User: The target is a TIGR00730 family Rossmann fold protein from Geminicoccus, and the site spans helices and neighbouring loops.

Target sequence: MDATSSGRPLQVAVFCGSRPGRDPVHAALAKELGQAIGGRGWRLVYGGGHVGLMGIVAQAVLDGGGQVHGIITQHLVGREVAMPGLQKLDVVDTMFERKRLLIDGSDAYIVLPGGFGTVDELLDVLTLKQLDEHRKPIVLLDSTGRFWAPWLALARHLVDEGFAGPSALALAAEAADVEAALRLAEAAPGTAELA

Starting nanobody: EVQLVESGGGLVQAGGSLRLSCAASGSTVSGNDVGWYRQAPGKQRVVVASIYGPDFIMYSNSVKGRFTISRDNAKNTVYLQMNSLKPEDTAVYYCWLFGEDDRLYWGQGTQVTVSS

In silico complex, binder last:
């Protein structure tokens, strides 16, 4: 699409765990995702850490010759968790500003397995999309078929209890493999309908 | 108190081998993320090799096939076997561990110098 051909690489946010998880499939998926982002010449936008799935994705993008933009708080830098060697690292004062830069600076969001921080980021982009603050793709990526099932069950419960409309269940798409996730992430937002 | 003590660095001719060791105390290497970074003079610190969780290993492209990371859980030690060394491998090598307290620990580094 014309907007994506503006001469800059696609900026893809990846939200994922600061730990690799118990099942080694998650680490393998994170590496494959990073390799594919790098191979397409896209830019990774992420939380800036070098451990867990975060470190795996970022290193895989770098190994593929891709670009990595990390966004991390001063507090987390003080805990020495920041990944060295990134093309760009923004250090901000608050988690609120970190989240804002992750969200605003990205064209699409891919969400790998993770903990509370990952789900927090997922809920931020879901809520903003529900409120029509953006139309960017949100992709839940999991090759096990099981990780996101509890979240989807909770989302259905919120709809069943009348706290969200049924259209909320369509705000994110599921992907079982990296190729599907990247195809969903590069889908251009409707530019003719923006006001 | 978590401490990481590196050893095994030194001067070696190109084509040679070294084995670096990182002995951990105050935290375990078993099941935790551990690895090695290196910093060449005037360059940024970059990844060399990592073990994520129990056994997921990654190597930087520049060392694949030449270096092997491993750990001995009984000795609470992480190793980096470096074979076919090149002058470009000259750097200070840093061991790291991400503990169960969600804190990252670094060693003080060990110098590796590869002469032509």
């Amino acid at each position: 699409m014309d907007a994506t051909s503006s001469g800059r690489p696609l900026q893809v946010a990846v939200f994922c765990g600061s730990r690799p998880g118990r099942d080694p499939v998650h680490a393998a998926l994170a590496k494959e995702l990073g390799q594919a982002i790098g191979g397409r010449g896209w830019r990774l936008v992420y939380g800036g850490g070098h451990v867990g799935l975060m470190g795996i994705v970022a290193q895989a993008v770098l190994d593929g010759g891709g670009q990595v933009h990390g966004i991390i708080t001063q507090h987390l830098v003080g805990r020495e968790v920041a990944m060295p060697g990134l093309q760009k690292l923004d250090v901000v004062d608050t988690m609120f500003e970190r989240k804002r830069l992750l969200i605003d600076g990205s064209d699409a969001y891919i969400v790998l397995p993770g903990g509370f921080g990952t789900v927090d980021e997922l809920l931020d982009v879901l809520t903003l999309k529900q409120l029509d603050e953006h139309r960017k793709p949100i992709v839940l990526l999991d090759s096990t078929g099981r990780f996101w099932a509890p979240w989807l069950a909770l989302a259905r419960h919120l709809v069943d209890e009348g706290f969200a409309g049924p259209s909320a269940l369509a705000l994110a798409a599921e992907a079982a493999d990296v190729e599907a996730a990247l195809r969903l992430a590069e889908a251009a937002p409707g530019t003719a309908e923006l006001a | 108190e978590v401490q990481l003590v590196e050893s095994g660095g030194g001067l070696v001719q190109a084509g040679g081998s070294l084995r670096l060791s990182c002995a951990a105390s105050g935290s375990t290497v078993s099941g935790n993320d551990v690895g090695w970074y290196r910093q060449a003079p005037g360059k940024q610190r970059v990844v060399v090799a990592s073990i994520y969780g129990p056994d997921f290993i990654m190597y930087s492209n520049s060392v694949k096939g030449r270096f092997t990371i491993s750990r001995d859980n009984a000795k609470n030690t992480v190793y980096l076997q470096m074979n076919s060394l090149k002058p470009e491998d000259t750097a200070v090598y840093y061991c790291w561990l991400f503990g169960e307290d969600d804190r990252l620990y670094w060693g003080q580094g060990t110098q590796v110098t590869v002469s032509s």

Expert: Every structure and binding outcome here comes from computation, not experiment. Numbering is sequential along each chain, not by antibody convention. Each step substitutes binder residues in the baseline, the best design so far.

User: Phe98 rests against target Arg19 and Val51, and Leu104 against target His50, Glu80 and Val81. Before I order Phe98→Tyr with Leu104→Ser, does the pair hurt binding?

Expert: No, it is predicted to help, and becomes the baseline. Tyr98 keeps both partners, while Ser104 trades packing for a hydrogen bond to the target's Arg79 backbone. Among other shifts, binder Tyr52 gains a hydrogen bond to target His50. These bonds may explain the gain, but neither substitution can be credited alone.

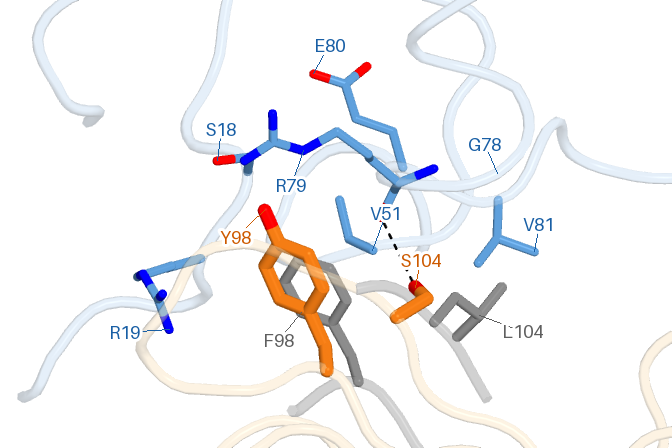
Phe98→Tyr and Leu104→Ser, with old side chains gray, new ones orange, and target residues including Arg19, Val51 and Arg79 blue. Each close-up shows one of several predicted models, with close polar atoms joined by dashes; some don't hold up in repeat predictions, and the text doesn't count them.

User: Val34 in CDR1 has no steady target contact. Is Val34→Gly better, worse or the same?

Expert: Better, by prediction, so it carries forward. Gly34 makes no lasting contact either, though binder Val47 now meets target Pro84. The effect is presumably indirect.

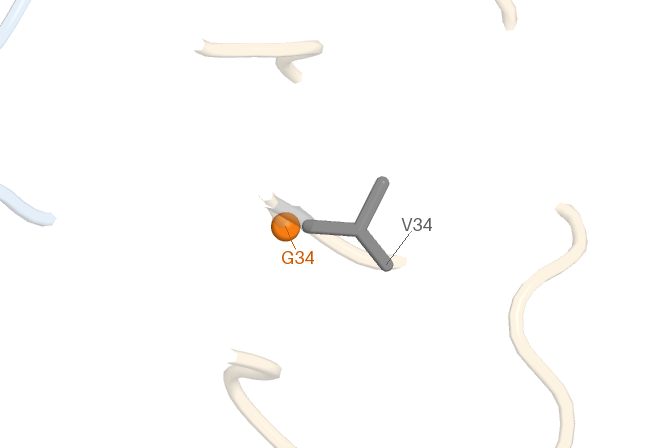
Val34→Gly, with no target residue close enough to draw.

User: Asp102 forms a salt bridge with target Arg19, and Arg103 sits near the similarly charged target Arg79. Should I worry about Asp102→His with Arg103→Gly?

Expert: Yes, predicted binding worsens sharply. His102 hydrogen-bonds to Arg19, but binder Tyr98 and Gly99 lose hold of that arginine, and Gly103 only grazes target Gly78. Losing the salt bridge probably outweighs any relief from repulsion.

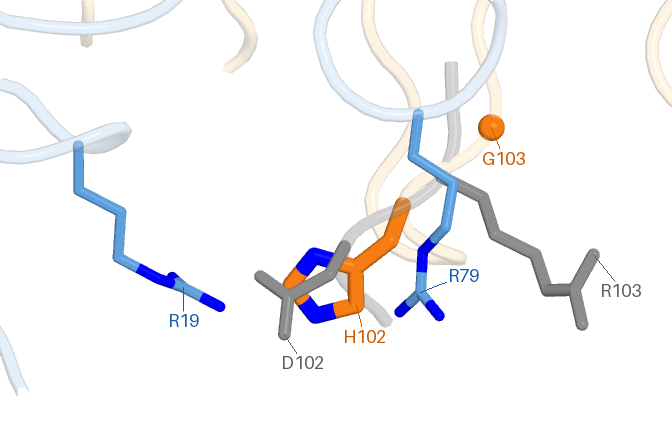
Asp102→His and Arg103→Gly beside target Arg19 and Arg79.

User: Met58 in CDR2 lies against the target's helical Lys31, Ile56 and Gln59. How would Met58→Asn change engagement?

Expert: It greatly weakens modelled engagement. Asn58 scarcely reaches Ile56 and Gln59, and binder Phe56 loses target Ala28. A short polar side chain seems unable to cover this surface as methionine's long, nonpolar one does.

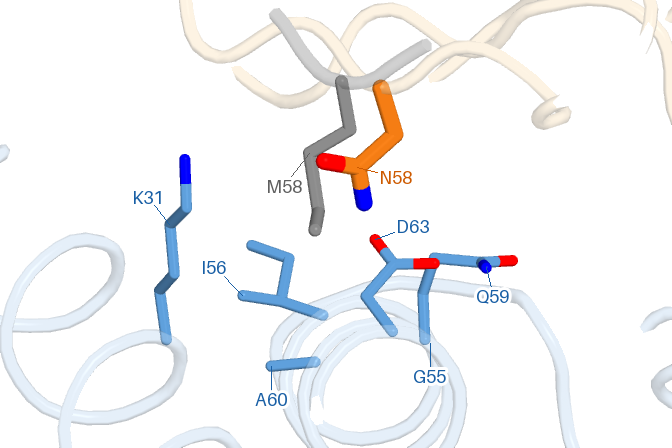
Met58→Asn facing target Lys31, Ile56 and Gln59.

User: Phe56 covers target Ala27, Ala28, Lys31 and Ile56, while Glu100's backbone hydrogen-bonds to target Arg19. Does Phe56→Ser with Glu100→Tyr hurt?

Expert: Yes, predicted binding suffers badly. Tyr100 keeps the backbone bond, but Ser56 merely brushes Ala27, so lost hydrophobic packing is the likelier cause.

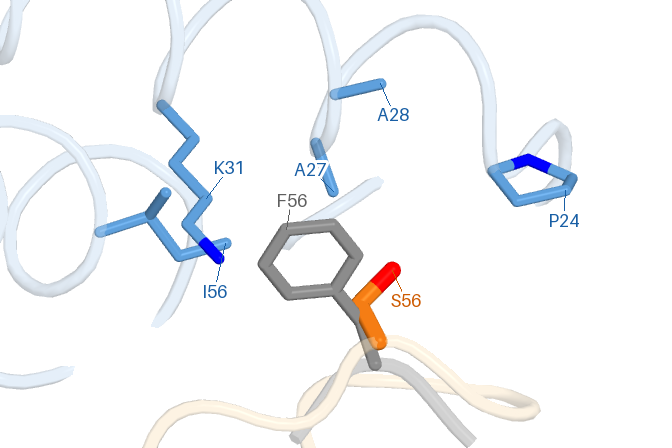
Phe56→Ser opposite target Ala27, Ala28, Lys31 and Ile56.

User: Pro54 and Ile57 in CDR2 lack stable target contacts. How does Pro54→Glu with Ile57→Thr compare with the baseline?

Expert: It is computed to bind better, and both substitutions join the baseline. Neither new residue consistently touches the target, so the contacts leave the gain unexplained.

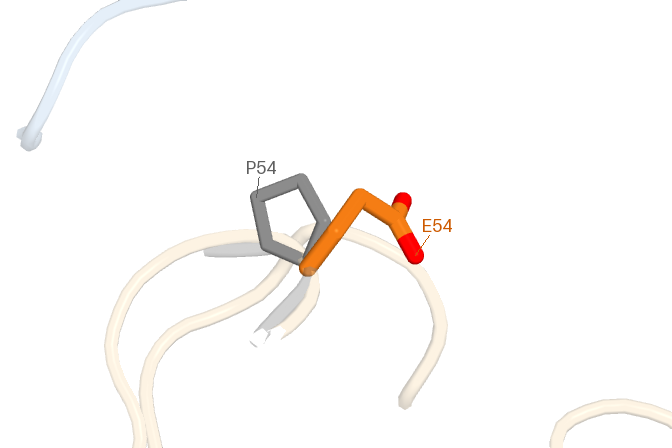
Pro54→Glu, with no target residue within drawing range.

User: Asn32 skims target Arg19, which Glu100 holds through its backbone. Might Asn32→Gly with Glu100→Asp wreck binding?

Expert: No, predicted binding hardly moves, and the baseline stays. Gly32 loses the glancing contact, while Asp100 keeps the backbone bond, which probably needs no particular side chain.

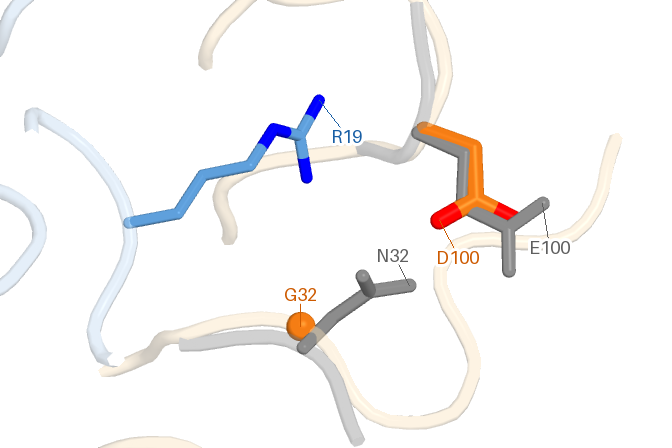
Asn32→Gly and Glu100→Asp near target Arg19.

User: Gly99's backbone also hydrogen-bonds to target Arg19. How would Gly99→Leu change engagement?

Expert: Modelled engagement is about unchanged, so Gly99 stays. Leu99 preserves the bond and adds no packing, suggesting its side chain finds nothing to grip.

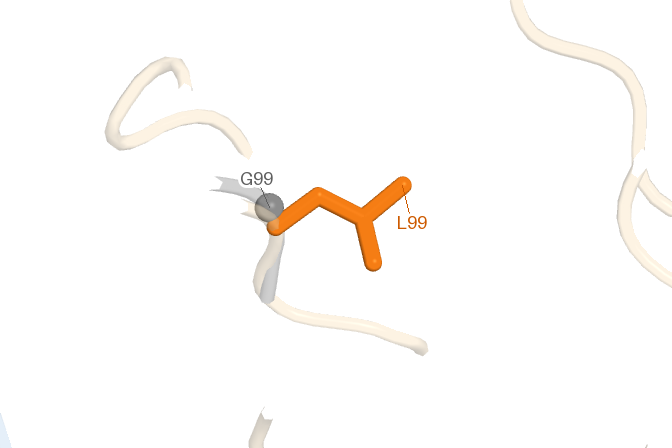
Gly99→Leu, drawn without target residues.

User: Tyr98 leans on target Arg19 and Val51, and Ser104 bonds to the target's Arg79 backbone. Before I order Tyr98→Leu with Ser104→Arg, does binding suffer?

Expert: Yes, heavily, according to the prediction. No reliable binding arrangement emerges, so contacts cannot explain it. Losing the ring and adding positive charge near Arg79 are both plausible causes.

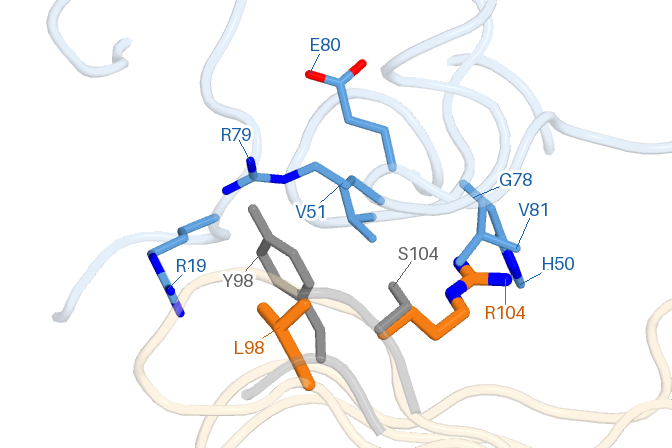
Tyr98→Leu and Ser104→Arg overlaid on the baseline pose, with target Arg19, Val51 and Arg79.

User: Tyr52 nestles against target Pro20, Gly52, Gly55 and Ile56 and hydrogen-bonds to target His50, while Tyr98 meets target Arg19 and Val51. Is Tyr52→Met with Tyr98→Gln better, worse or the same?

Expert: Far worse in the model. Met52 touches His50 and Ile56 without the hydrogen bonds, and Gln98 keeps only Val51. Both tyrosines offer broad, flat packing surfaces, and either loss could be responsible.

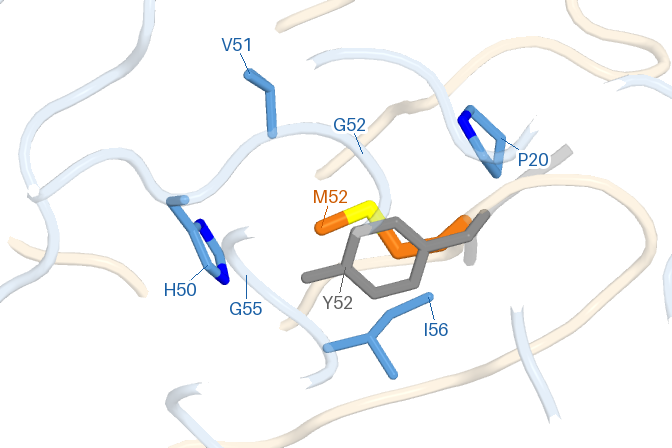
Tyr52→Met among target Pro20, His50, Gly52 and Ile56.

User: Arg103 still sits near target Arg79. Should Arg103→Ser alone worry me?

Expert: No, it seems to leave predicted binding alone, and is not kept. Ser103 replaces the like-charge pairing with a hydrogen bond to Arg79, so that repulsion apparently costs little.

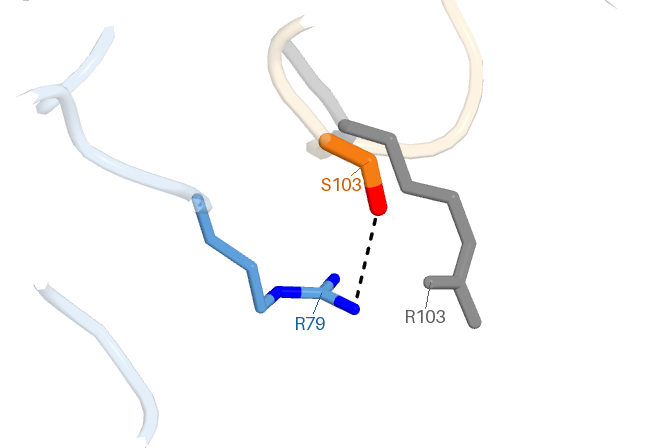
Arg103→Ser beside target Arg79.

User: Given Glu100's backbone bond to target Arg19, how would Glu100→Ser change engagement?

Expert: Computed engagement is essentially unchanged, so the baseline stands. Ser100 makes the same bond, suggesting the negative charge here is dispensable.

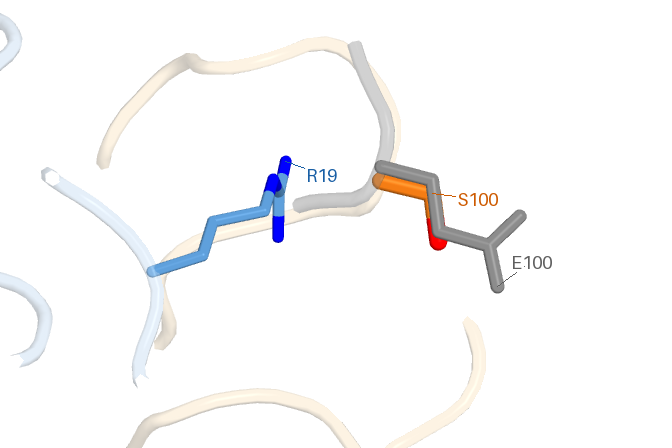
Glu100→Ser next to target Arg19.

User: Gly53 lightly touches target Pro20, and Arg103 neighbours target Arg79. Does Gly53→Met with Arg103→Gln hurt?

Expert: Yes, expected binding drops steeply. Met53 reaches target Arg22, binder Glu54 meets target Pro24, and Gln103 grazes Arg79. However, binder Tyr52 loses its hydrogen bonds to target His50. Added bulk may displace CDR2, making new contacts at the expense of better ones.

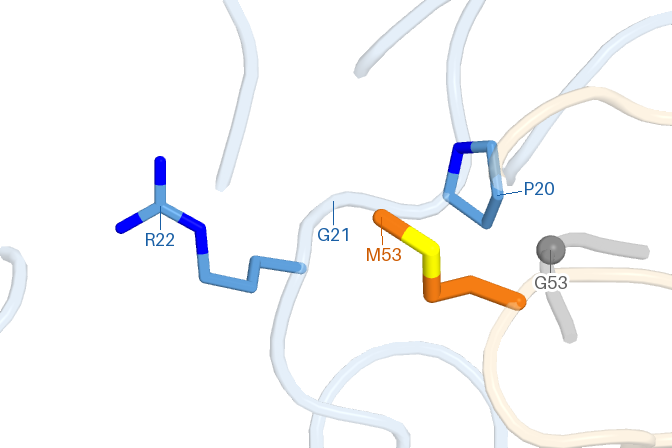
Gly53→Met alongside target Pro20, Gly21 and Arg22.

User: Phe56 covers the helical patch around target Ala28, and Tyr98 contacts target Arg19 and Val51. Is Phe56→Tyr with Tyr98→Asn better, worse or the same?

Expert: Much worse, as modelled. Tyr56 keeps the same partners, but Asn98 loses Arg19, as does binder Gly99's backbone. That points toward position 98, although Tyr56's added hydroxyl cannot be cleared.

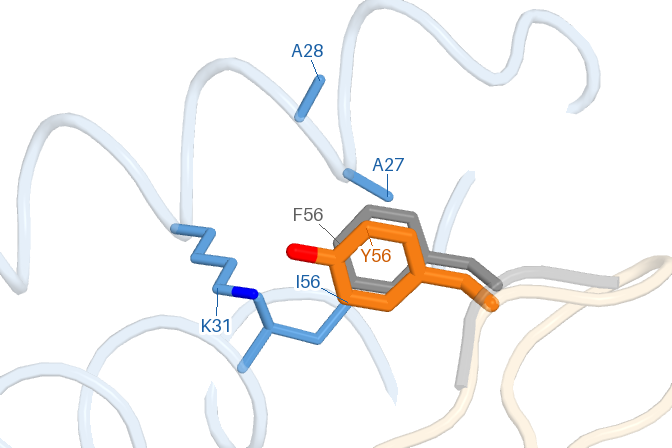
Phe56→Tyr against target Ala27, Ala28, Lys31 and Ile56.

User: Asp33 touches target Pro20 and hydrogen-bonds to the target's Gly52 backbone, while Arg103 lies near target Arg79. Should I worry about Asp33→Tyr with Arg103→Leu?

Expert: Yes, binding is predicted to be far weaker. The binder cannot be placed reliably, leaving the cause uncertain. Tyrosine may be too large for aspartate's niche.

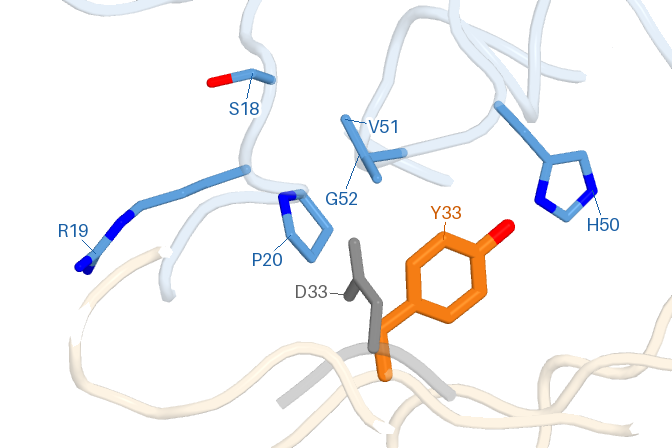
Asp33→Tyr with target Arg19, Pro20 and Gly52.

User: Which design comes out best overall?

Expert: The one carrying Val34→Gly, Pro54→Glu, Ile57→Thr, Phe98→Tyr and Leu104→Ser. It is predicted to bind far better than the start, with a confidently modelled interface.

Its sequence: EVQLVESGGGLVQAGGSLRLSCAASGSTVSGNDGGWYRQAPGKQRVVVASIYGEDFTMYSNSVKGRFTISRDNAKNTVYLQMNSLKPEDTAVYYCWLYGEDDRSYWGQGTQVTVSS

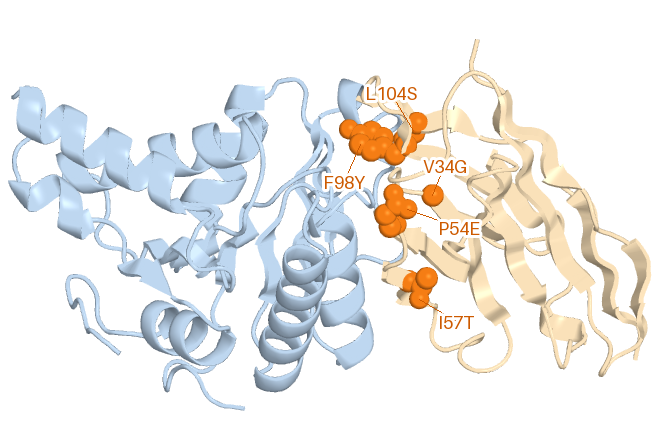
The final complex, with the target pale blue, the binder pale orange and substituted side chains as orange spheres.

User: What does this target want from a binder?

Expert: The predictions favor large hydrophobic side chains, binder Phe56 and Met58, over the helical patch around target Lys31 and Ile56. At the target's His50–Gly52 loop, they favor residues that both pack and hydrogen-bond, binder Asp33 and Tyr52. Target Arg19 appears best held by an aromatic ring at binder position 98, an acid at 102 and the backbone at 99 and 100. A small polar residue at 104 seems to suit the target's Arg79 backbone.

Binder positions 99, 100 and 103 tolerate some variation. The predictions argue against short polar residues at 56 or 58, losing the rings at 52 or 98, removing the charge at 102, and adding bulk at 33, 53 or 104. Of those warnings, only the one for position 58 rests on an isolated substitution.